# A nanobody against a Streptomyces Ig-like domain-containing protein

Target: MLLLLELAAHTLTDLVVWVGGKALDRSLSARRVAAFRRGETVRLRCRYRLGAQAPAMRRGTLALSRSGAELRPGGGSAGVRLAGPVSAVSGGGRGGTSLSCTAVPEGGGGTPVEVLLTTWDVELVRLVAGTVSGRR

Starting binder, numbered sequentially rather than by an antibody scheme: QVQLVESGGGLVQAGGSLRLSCAASGSISRIDYGGWYRQAPGKQRELVAAILSETILEYADSVKGRFTLSRDNAKNTVYLQMNSLKPEDTAVYYCNVLADGDYWGQGTQVTVSS

In silico complex, binder last:
């Protein structure tokens, strides 16, 4: 019973996201943009790859505020500030929007980072890019 | 200080073409984001096309295959080539640029007659 319900729930969730995902994404993204404009910190689940040679993306959270953008690795680690320039990386499509930018640790220096956002909404992507580059 | 100068709108017959230009002037190092939006009478403003750096983010479904967004970094200009225009493309078109700030044009009218 429970296993079949979980499988059915995952299947229905995948189907709903596939068929209606753009509309839901736009609605949720609009709420996040509005919250940011009110001065709230907005948190987005993401996947990321630090360094050009990293083998796989890891899960994390992107925090956006008027003070900038911070990438927080999963598990409660301290975050790292992100900086521009920002470019979009083409080719993903189904997972969201991939951005390329720089992670700037406290000690200085920069590490390339690719961040996969689970959104296709241009207004939210524009907000992320502006916050990372300090141009909101 | 950055100013946006929009041009290229006007009246055109169905099936025709227009090229909209949005030039960002002033002392800026680069344009990060360029986008075109439109608003028809009685409708909400909608995204038409957007580019981040050198990558197209989106074309509205209603314009795919007919409109082409491009940029010229040397001139700090974003272009929208509009081909095979239809009466339903009639709207005020607005340019949006993210550079050293977030800038919007005043809008340019595009009218497509049948």
């Amino acid at each position: 019973m429970l296993l079949l319900l979980e499988l059915a729930a995952h299947t229905l969730t995948d189907l709903v996201v596939w068929v209606g995902g753009k509309a839901l994404d736009r609605s949720l993204s609009a709420r996040r943009v509005a919250a940011f404009r009110r001065g709230e910190t907005v948190r987005l689940r993401c996947r990321y790859r630090l360094g050009a040679q990293a083998p796989a993306m890891r899960r994390g959270t992107l925090a956006l505020s008027r003070s900038g953008a911070e990438l927080r690795p999963g598990g409660g680690s301290a975050g790292v500030r992100l900086a521009g320039p920002v470019s979009a990386v083409s080719g993903g499509g189904r997972g969201g929007t991939s951005l390329s930018c720089t992670a700037v640790p406290e000690g200085g220096g920069g590490t390339p980072v690719e961040v996969l956002l689970t959104t296709w909404d241009v207004e939210l992507v524009r907000l992320v890019a502006g916050t990372v580059s300090g141009r909101r | 200080q950055v100013q946006l100068v929009e041009s290229g709108g006007g009246l055109v017959q169905a099936g025709g073409s227009l090229r909209l230009s949005c030039a960002a002037s002033g002392s800026i190092s680069r344009i990060d984001y360029g986008g075109w939006y439109r608003q028809a009478p009685g409708k909400q403003r909608e995204l038409v096309a957007a580019i981040l750096s050198e990558t197209i983010l989106e074309y509205a479904d209603s314009v795919k295959g007919r409109f082409t967004l491009s940029r010229d970094n040397a001139k700090n200009t974003v272009y929208l080539q509009m081909n095979s225009l239809k009466p339903e493309d009639t709207a005020v078109y607005y340019c949006n640029v993210l550079a050293d700030g977030d800038y919007w044009g005043q809008g340019t009218q595009v009218t497509v007659s049948s």

All structures and binding changes here are computed predictions, unconfirmed by measurement.

## The CDR loops and the target's arginines

Problem: In the binder's CDR3, N96 grazes target R126 and D100 grazes target R135. Is N96->V + D100->E predicted to strengthen the binder's hold?

Solution: No, predicted binding weakens, so the starting design remains the current lead. V96 still grazes target R126, while E100 finds no lasting partner. Such marginal contacts hardly explain the loss.

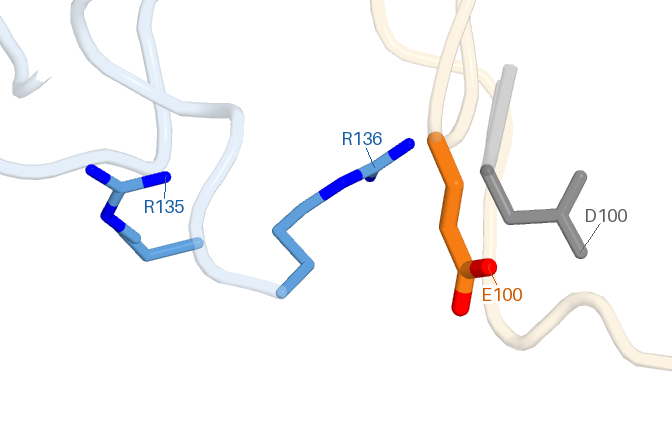
D100->E near target R135 and R136, with the old side chain gray, the new one orange and target residues blue. The close-ups each come from a single predicted structure, whose polar contacts are dashed; the text goes by what most predictions agree on, which may be fewer bonds.

Problem: Binder D32 (CDR1) forms a salt bridge with target R135, and binder E58 (CDR2) rests against target V122. Is D32->E + E58->K expected to leave binding intact?

Solution: No, predicted binding is badly impaired, and the variant cannot be placed reliably. The longer acid may fit poorly, or the charge reversal may be unwelcome near this arginine-rich surface.

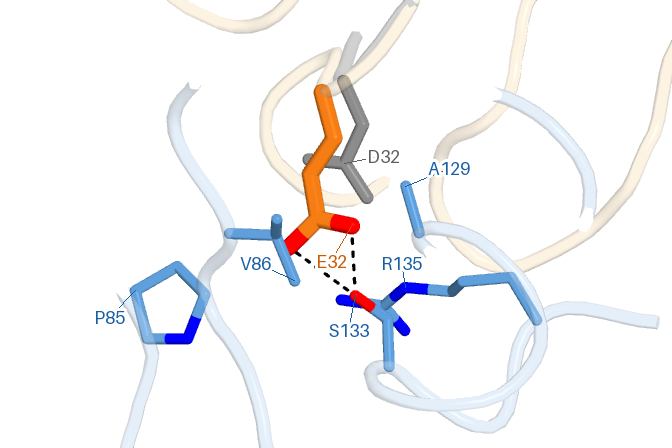
D32->E with target P85, V86, S133 and R135.

Problem: Binder D32 pairs with target R135, and its neighbor Y33 lies against V122 and R126 on a target helix. Before ordering D32->R + Y33->F, should we expect it to hurt binding?

Solution: Yes, predicted binding suffers greatly, with no dependable binding mode. Arginine replaces an attraction to target R135 with possible repulsion, though the lost tyrosine hydroxyl could also matter.

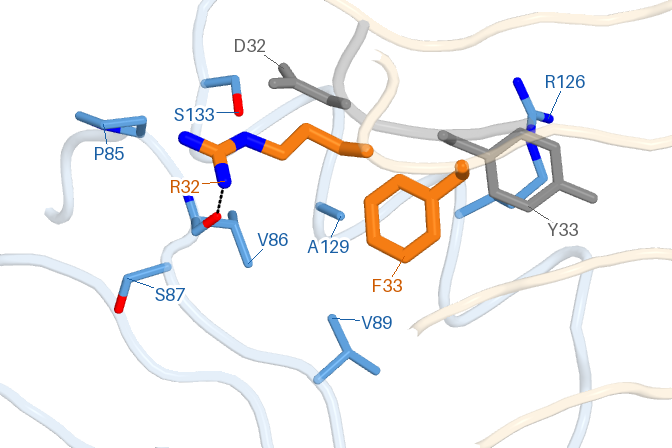
D32->R + Y33->F with target P85, V86, R126 and S133.

Problem: Binder R30 (CDR1) touches target P85 and sits near the like-charged target R135, while binder L57 (CDR2) contacts target V122. Is R30->H + L57->I predicted to improve on the current lead?

Solution: No, it is a large predicted step backward, and its placement is uncertain. Isoleucine branches nearer the backbone and may fit less well, but histidine's role cannot be separated.

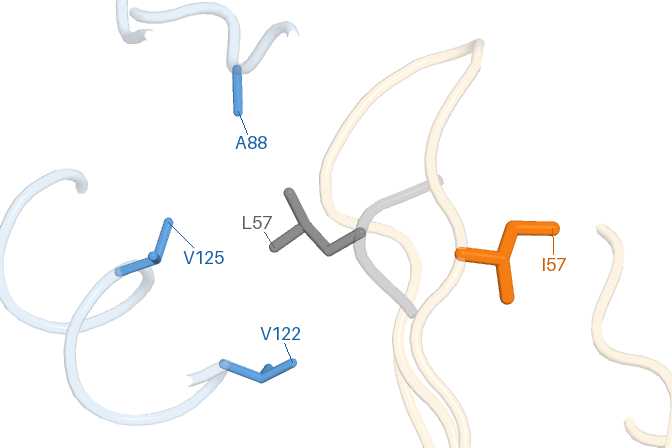
L57->I with target A88, V122 and V125.

Problem: In the binder's CDR3, the A99 backbone hydrogen-bonds to target R135, while D102 forms a salt bridge with target R126 and touches R136. A colleague expects A99->L + D102->T to bind more poorly. Does the prediction agree?

Solution: Yes, predicted binding falls. L99 and T102 only brush those target arginines. Losing the hydrogen bond and the charge pair is the likely cost.

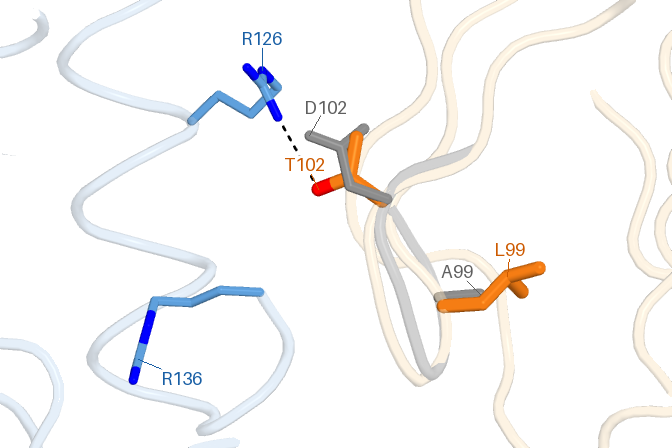
A99->L + D102->T with target R126 and R136.

## CDR3 and CDR1 along the helical face

Problem: Binder E58 touches target V122, and binder L98 (CDR3) leans on target R135. Is E58->Y + L98->M expected to tighten binding?

Solution: No, predicted binding gets weaker. Y58 keeps target V122, M98 moves to target A129 and G130, and binder D32 gains a hydrogen bond to target S133. However, binder framework residue Y37 stops packing against target E123, which may outweigh the gains.

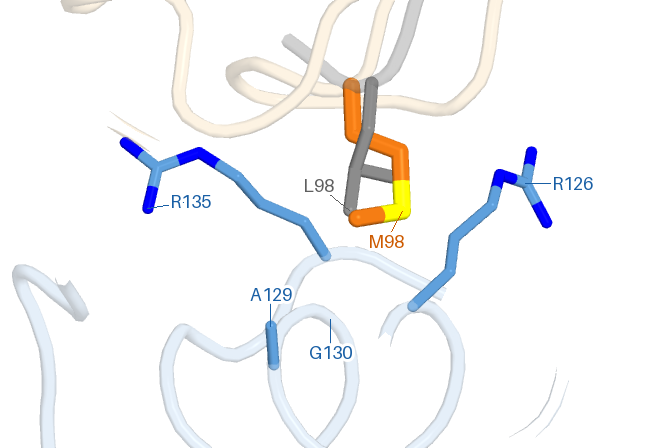
L98->M with target R126, A129, G130 and R135.

Problem: Binder D32 pairs with target R135, and binder Y33 covers target V122 and R126. Does predicted binding survive D32->K + Y33->S?

Solution: No, it drops sharply, and no convincing complex emerges. Lysine brings positive charge toward an arginine, and serine removes the ring's packing surface. Either could be responsible.

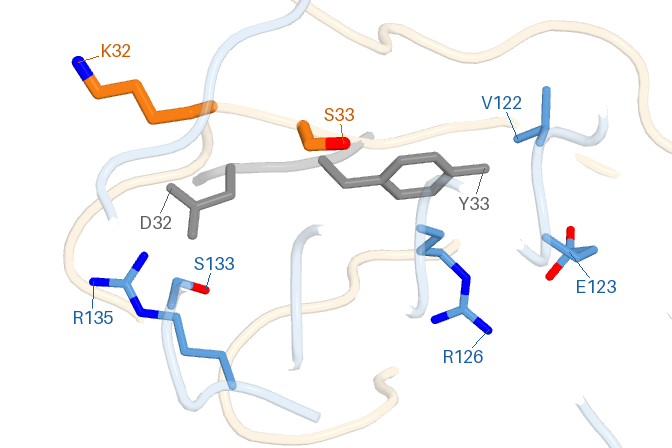
D32->K + Y33->S laid onto the current lead's pose, with target V122, R126 and R135.

Problem: Binder Y33 contacts target V122 and R126, and binder L98 contacts target R135. Would ordering Y33->F + L98->I mean accepting weaker predicted binding?

Solution: Yes, predicted binding suffers. F33 keeps the ring's contacts, and I98 meets target R126 and G130. Binder D32 turns to target P85 and V86, hydrogen-bonding to the latter's backbone. Binder D32 and A99 lose their bonds to target R135, and binder L52 leaves target A129, which together may explain the decline. Since F33 allows a defined complex here, D32->R looks the likelier culprit in their earlier pairing.

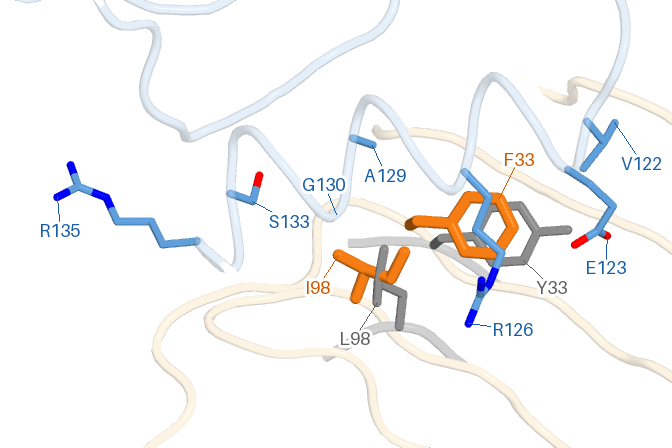
Y33->F + L98->I with target V122, R126, G130 and R135.

Problem: Binder L98 lies against target R135, and the binder's A99 backbone bonds to that same arginine. Is L98->E + A99->I a predicted improvement on the current lead?

Solution: No, it is predicted to be far worse, with no trustworthy placement. An acid near arginines sounds attractive, but this spot may need nonpolar packing, or isoleucine may crowd the loop.

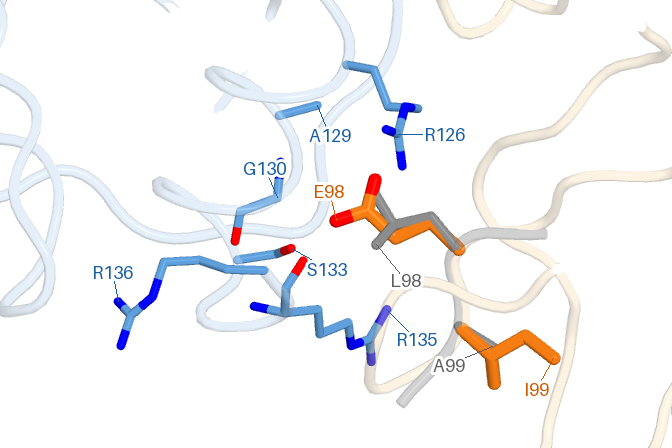
L98->E + A99->I laid onto the current lead's pose, with target R126, A129, R135 and R136.

Problem: Binder D32 forms a salt bridge with target R135, which binder D100 only skims. Is a colleague right to expect weaker binding from D32->N + D100->E?

Solution: Yes, predicted binding is much weaker, and the arrangement is unresolved. D100->E appeared earlier in a milder loss, so suspicion falls on asparagine, which keeps aspartate's shape without its charge.

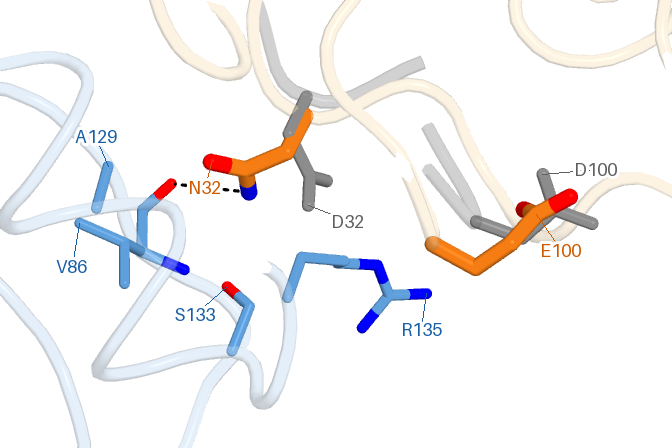
D32->N + D100->E with target V86, S133 and R135.

## CDR1 and CDR2 beside the target's strand

Problem: Binder R30 touches target P85 close to target R135, while binder E54 (CDR2) has no regular partner. Is R30->S + E54->K predicted to strengthen the hold?

Solution: No, predicted binding weakens greatly. Neither new residue holds a contact, and the binder shifts, losing its Y37, L52 and L57 packing against target E123, A129 and V122, respectively. Lysine's charge may be unfavorable near the basic target, but the pair leaves the cause open.

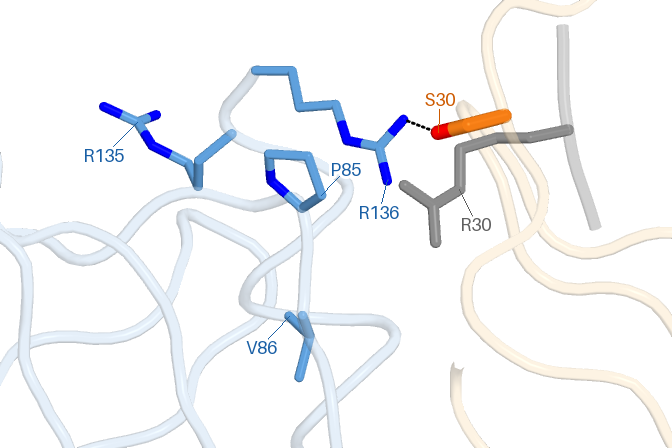
R30->S with target P85, V86, R135 and R136.

Problem: Binder R30 meets target P85, and binder Y33 meets target V122 and R126. Should R30->Y + Y33->E leave predicted binding intact?

Solution: No, it is severely impaired, and the binder finds no clear position. Glutamate probably cannot replace a ring against valine and the nonpolar stem of arginine, although Y30 may contribute.

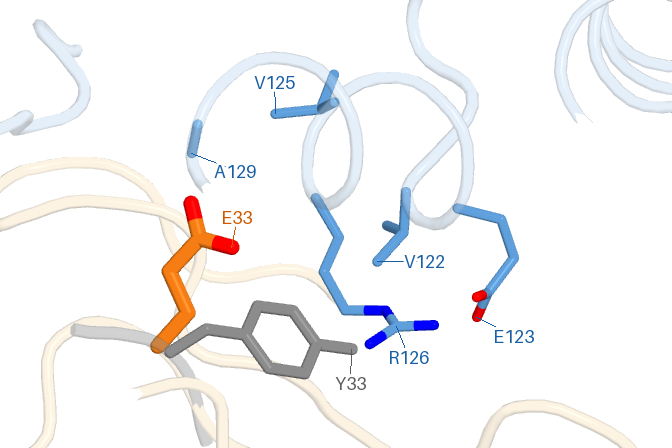
Y33->E laid onto the current lead's pose, with target V122, E123 and R126.

Problem: Binder L52 (CDR2) sits between the target's strand residues S87 and A88 and its helical A129. Binder E58 touches target V122. Before L52->F + E58->Y is ordered, is it predicted to hurt?

Solution: Yes, predicted binding suffers heavily, leaving no reliable model of the complex. Y58 allowed a defined complex earlier, suggesting that phenylalanine is too bulky for leucine's niche.

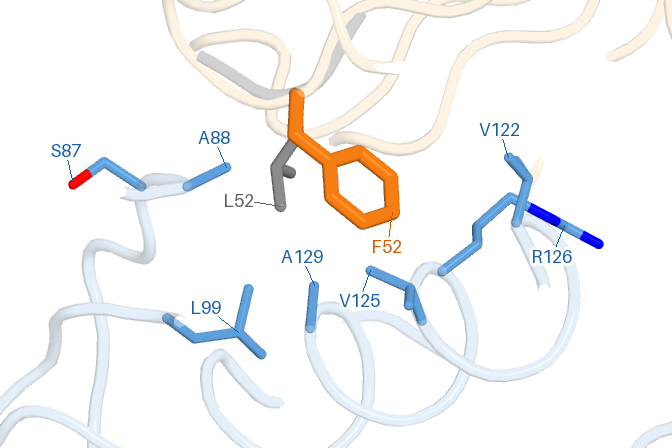
L52->F laid onto the current lead's pose, with target S87, A88, V125 and A129.

Problem: Binder S29 (CDR1) brushes target R135. Binder T55 (CDR2) touches target A88 and hydrogen-bonds to its backbone. Is S29->D + T55->V predicted to beat the current lead?

Solution: Yes, it is a predicted improvement and becomes the current lead, carrying both mutations forward. D29 forms a salt bridge with target R135, against which binder R30 now also packs. V55 gives up the hydrogen bond but contacts target A88 and S90. Charge pairing, nonpolar packing or both may account for the gain.

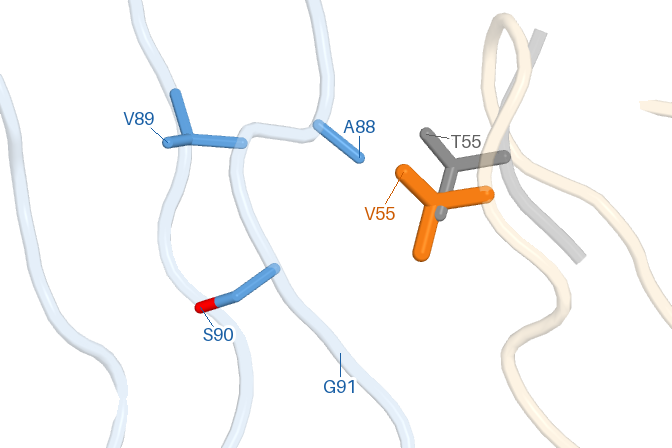
T55->V with target A88, V89, S90 and G91.

## Between strand and helix

Problem: In the current lead, binder L52 contacts target A88 and A129, and binder D100 skims target R135. A colleague expects L52->I + D100->W to bind more poorly. Do the computations agree?

Solution: Yes, predicted binding is far weaker. I52 keeps target A88 but trades target A129 for L99. W100 still only skims target R135, which binder D32 now packs against. Leucine's shape may matter, as may the charge lost at position 100.

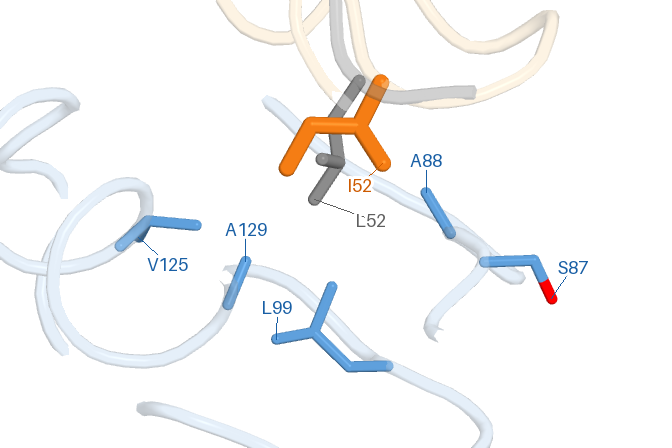
L52->I with target A88, L99, V125 and A129.

Problem: Binder R30 lies against target P85 and R135, and binder L52 spans target A88 and A129. Is R30->T + L52->R expected to strengthen binding?

Solution: No, predicted binding falls steeply, with no credible docking. A long, charged arginine probably suits this nonpolar niche poorly, though T30 is not tested alone.

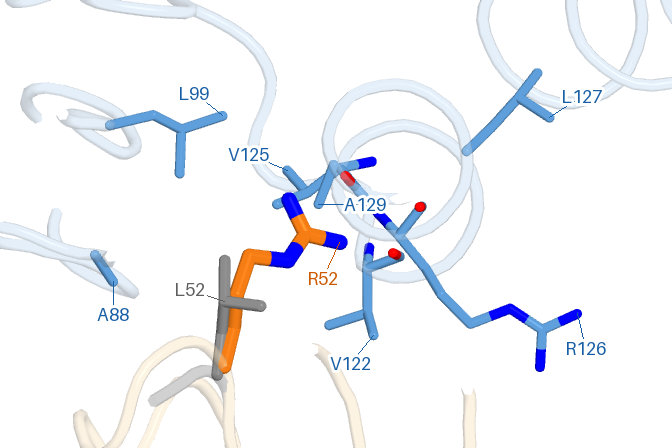
L52->R laid onto the current lead's pose, with target A88, L99, V125 and A129.

Problem: In the current lead, binder E58 forms a salt bridge with target R26 and touches V122, while binder D102 pairs with target R126. Is binding predicted to withstand E58->L + D102->Q?

Solution: No, predicted binding is greatly impaired, and the geometry becomes uncertain. Both mutations remove an acidic partner for a target arginine, a plausible cause.

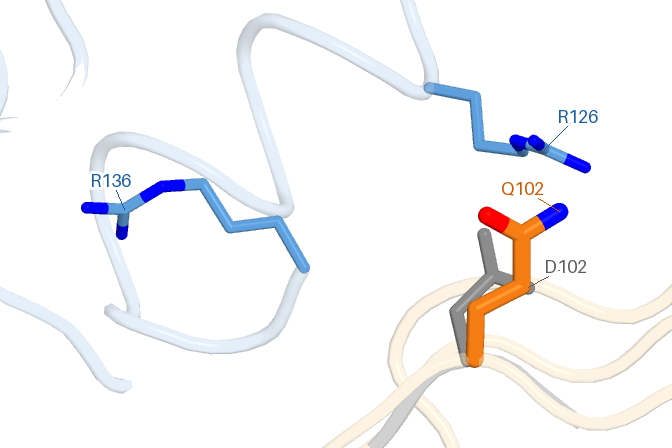
D102->Q laid onto the current lead's pose, with target R126 and R136.

Problem: Binder R30 contacts target P85 and the like-charged R135, and binder Y33 covers target V122 and R126. If we order R30->S + Y33->W, should we expect binding to suffer?

Solution: No, predicted binding improves, making this variant the current lead. W33 keeps both target contacts, while S30 has no steady partner. Binder D32 settles against target P85 and V86, hydrogen-bonding to the latter's backbone. Binder D29 and D32 lose their salt bridges to target R135, and binder L52 leaves target A129. A broader ring and less repulsion may compensate. R30->S fared badly alongside E54->K, so its value is uncertain.

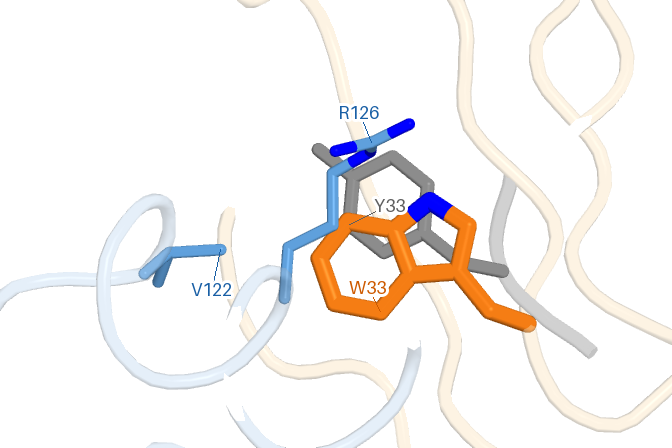
Y33->W with target V122 and R126.

## What this target wants

The best design carries S29->D + R30->S + Y33->W + T55->V. It is predicted to bind far better than the start, with moderate confidence in its interface.

Final sequence: QVQLVESGGGLVQAGGSLRLSCAASGSIDSIDWGGWYRQAPGKQRELVAAILSEVILEYADSVKGRFTLSRDNAKNTVYLQMNSLKPEDTAVYYCNVLADGDYWGQGTQVTVSS

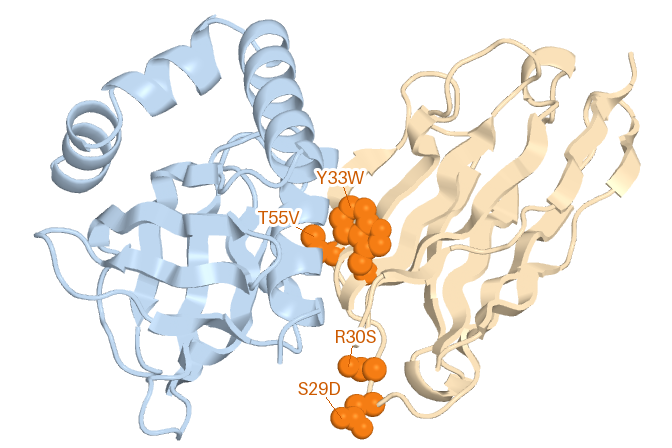
The whole final complex, with the target pale blue, the binder pale orange and side chains that differ from the start as orange spheres.

The predictions favor nonpolar cover for the target's helix. Binder W33, L47, L57 and E58 surround target V122, and binder L98 lies on target R126, A129 and G130. Along the target's strand, they favor binder leucine at 52, against target A88 and L99, and valine at 55, against target A88 and G91.

They also favor well-placed acids and hydrogen bonds. Binder D102 and N96 engage target R126, and binder Y37 bonds to target E123. Binder D32 ends up bonding to target V86, S133 and R136, with the binder's A99 backbone also reaching R136.

Since mutations came in pairs, individual blame is tentative. Still, the predictions argue against replacing binder D32, L52 or D102, removing the ring at 33, enlarging A99, or adding positive charge opposite this arginine-rich surface.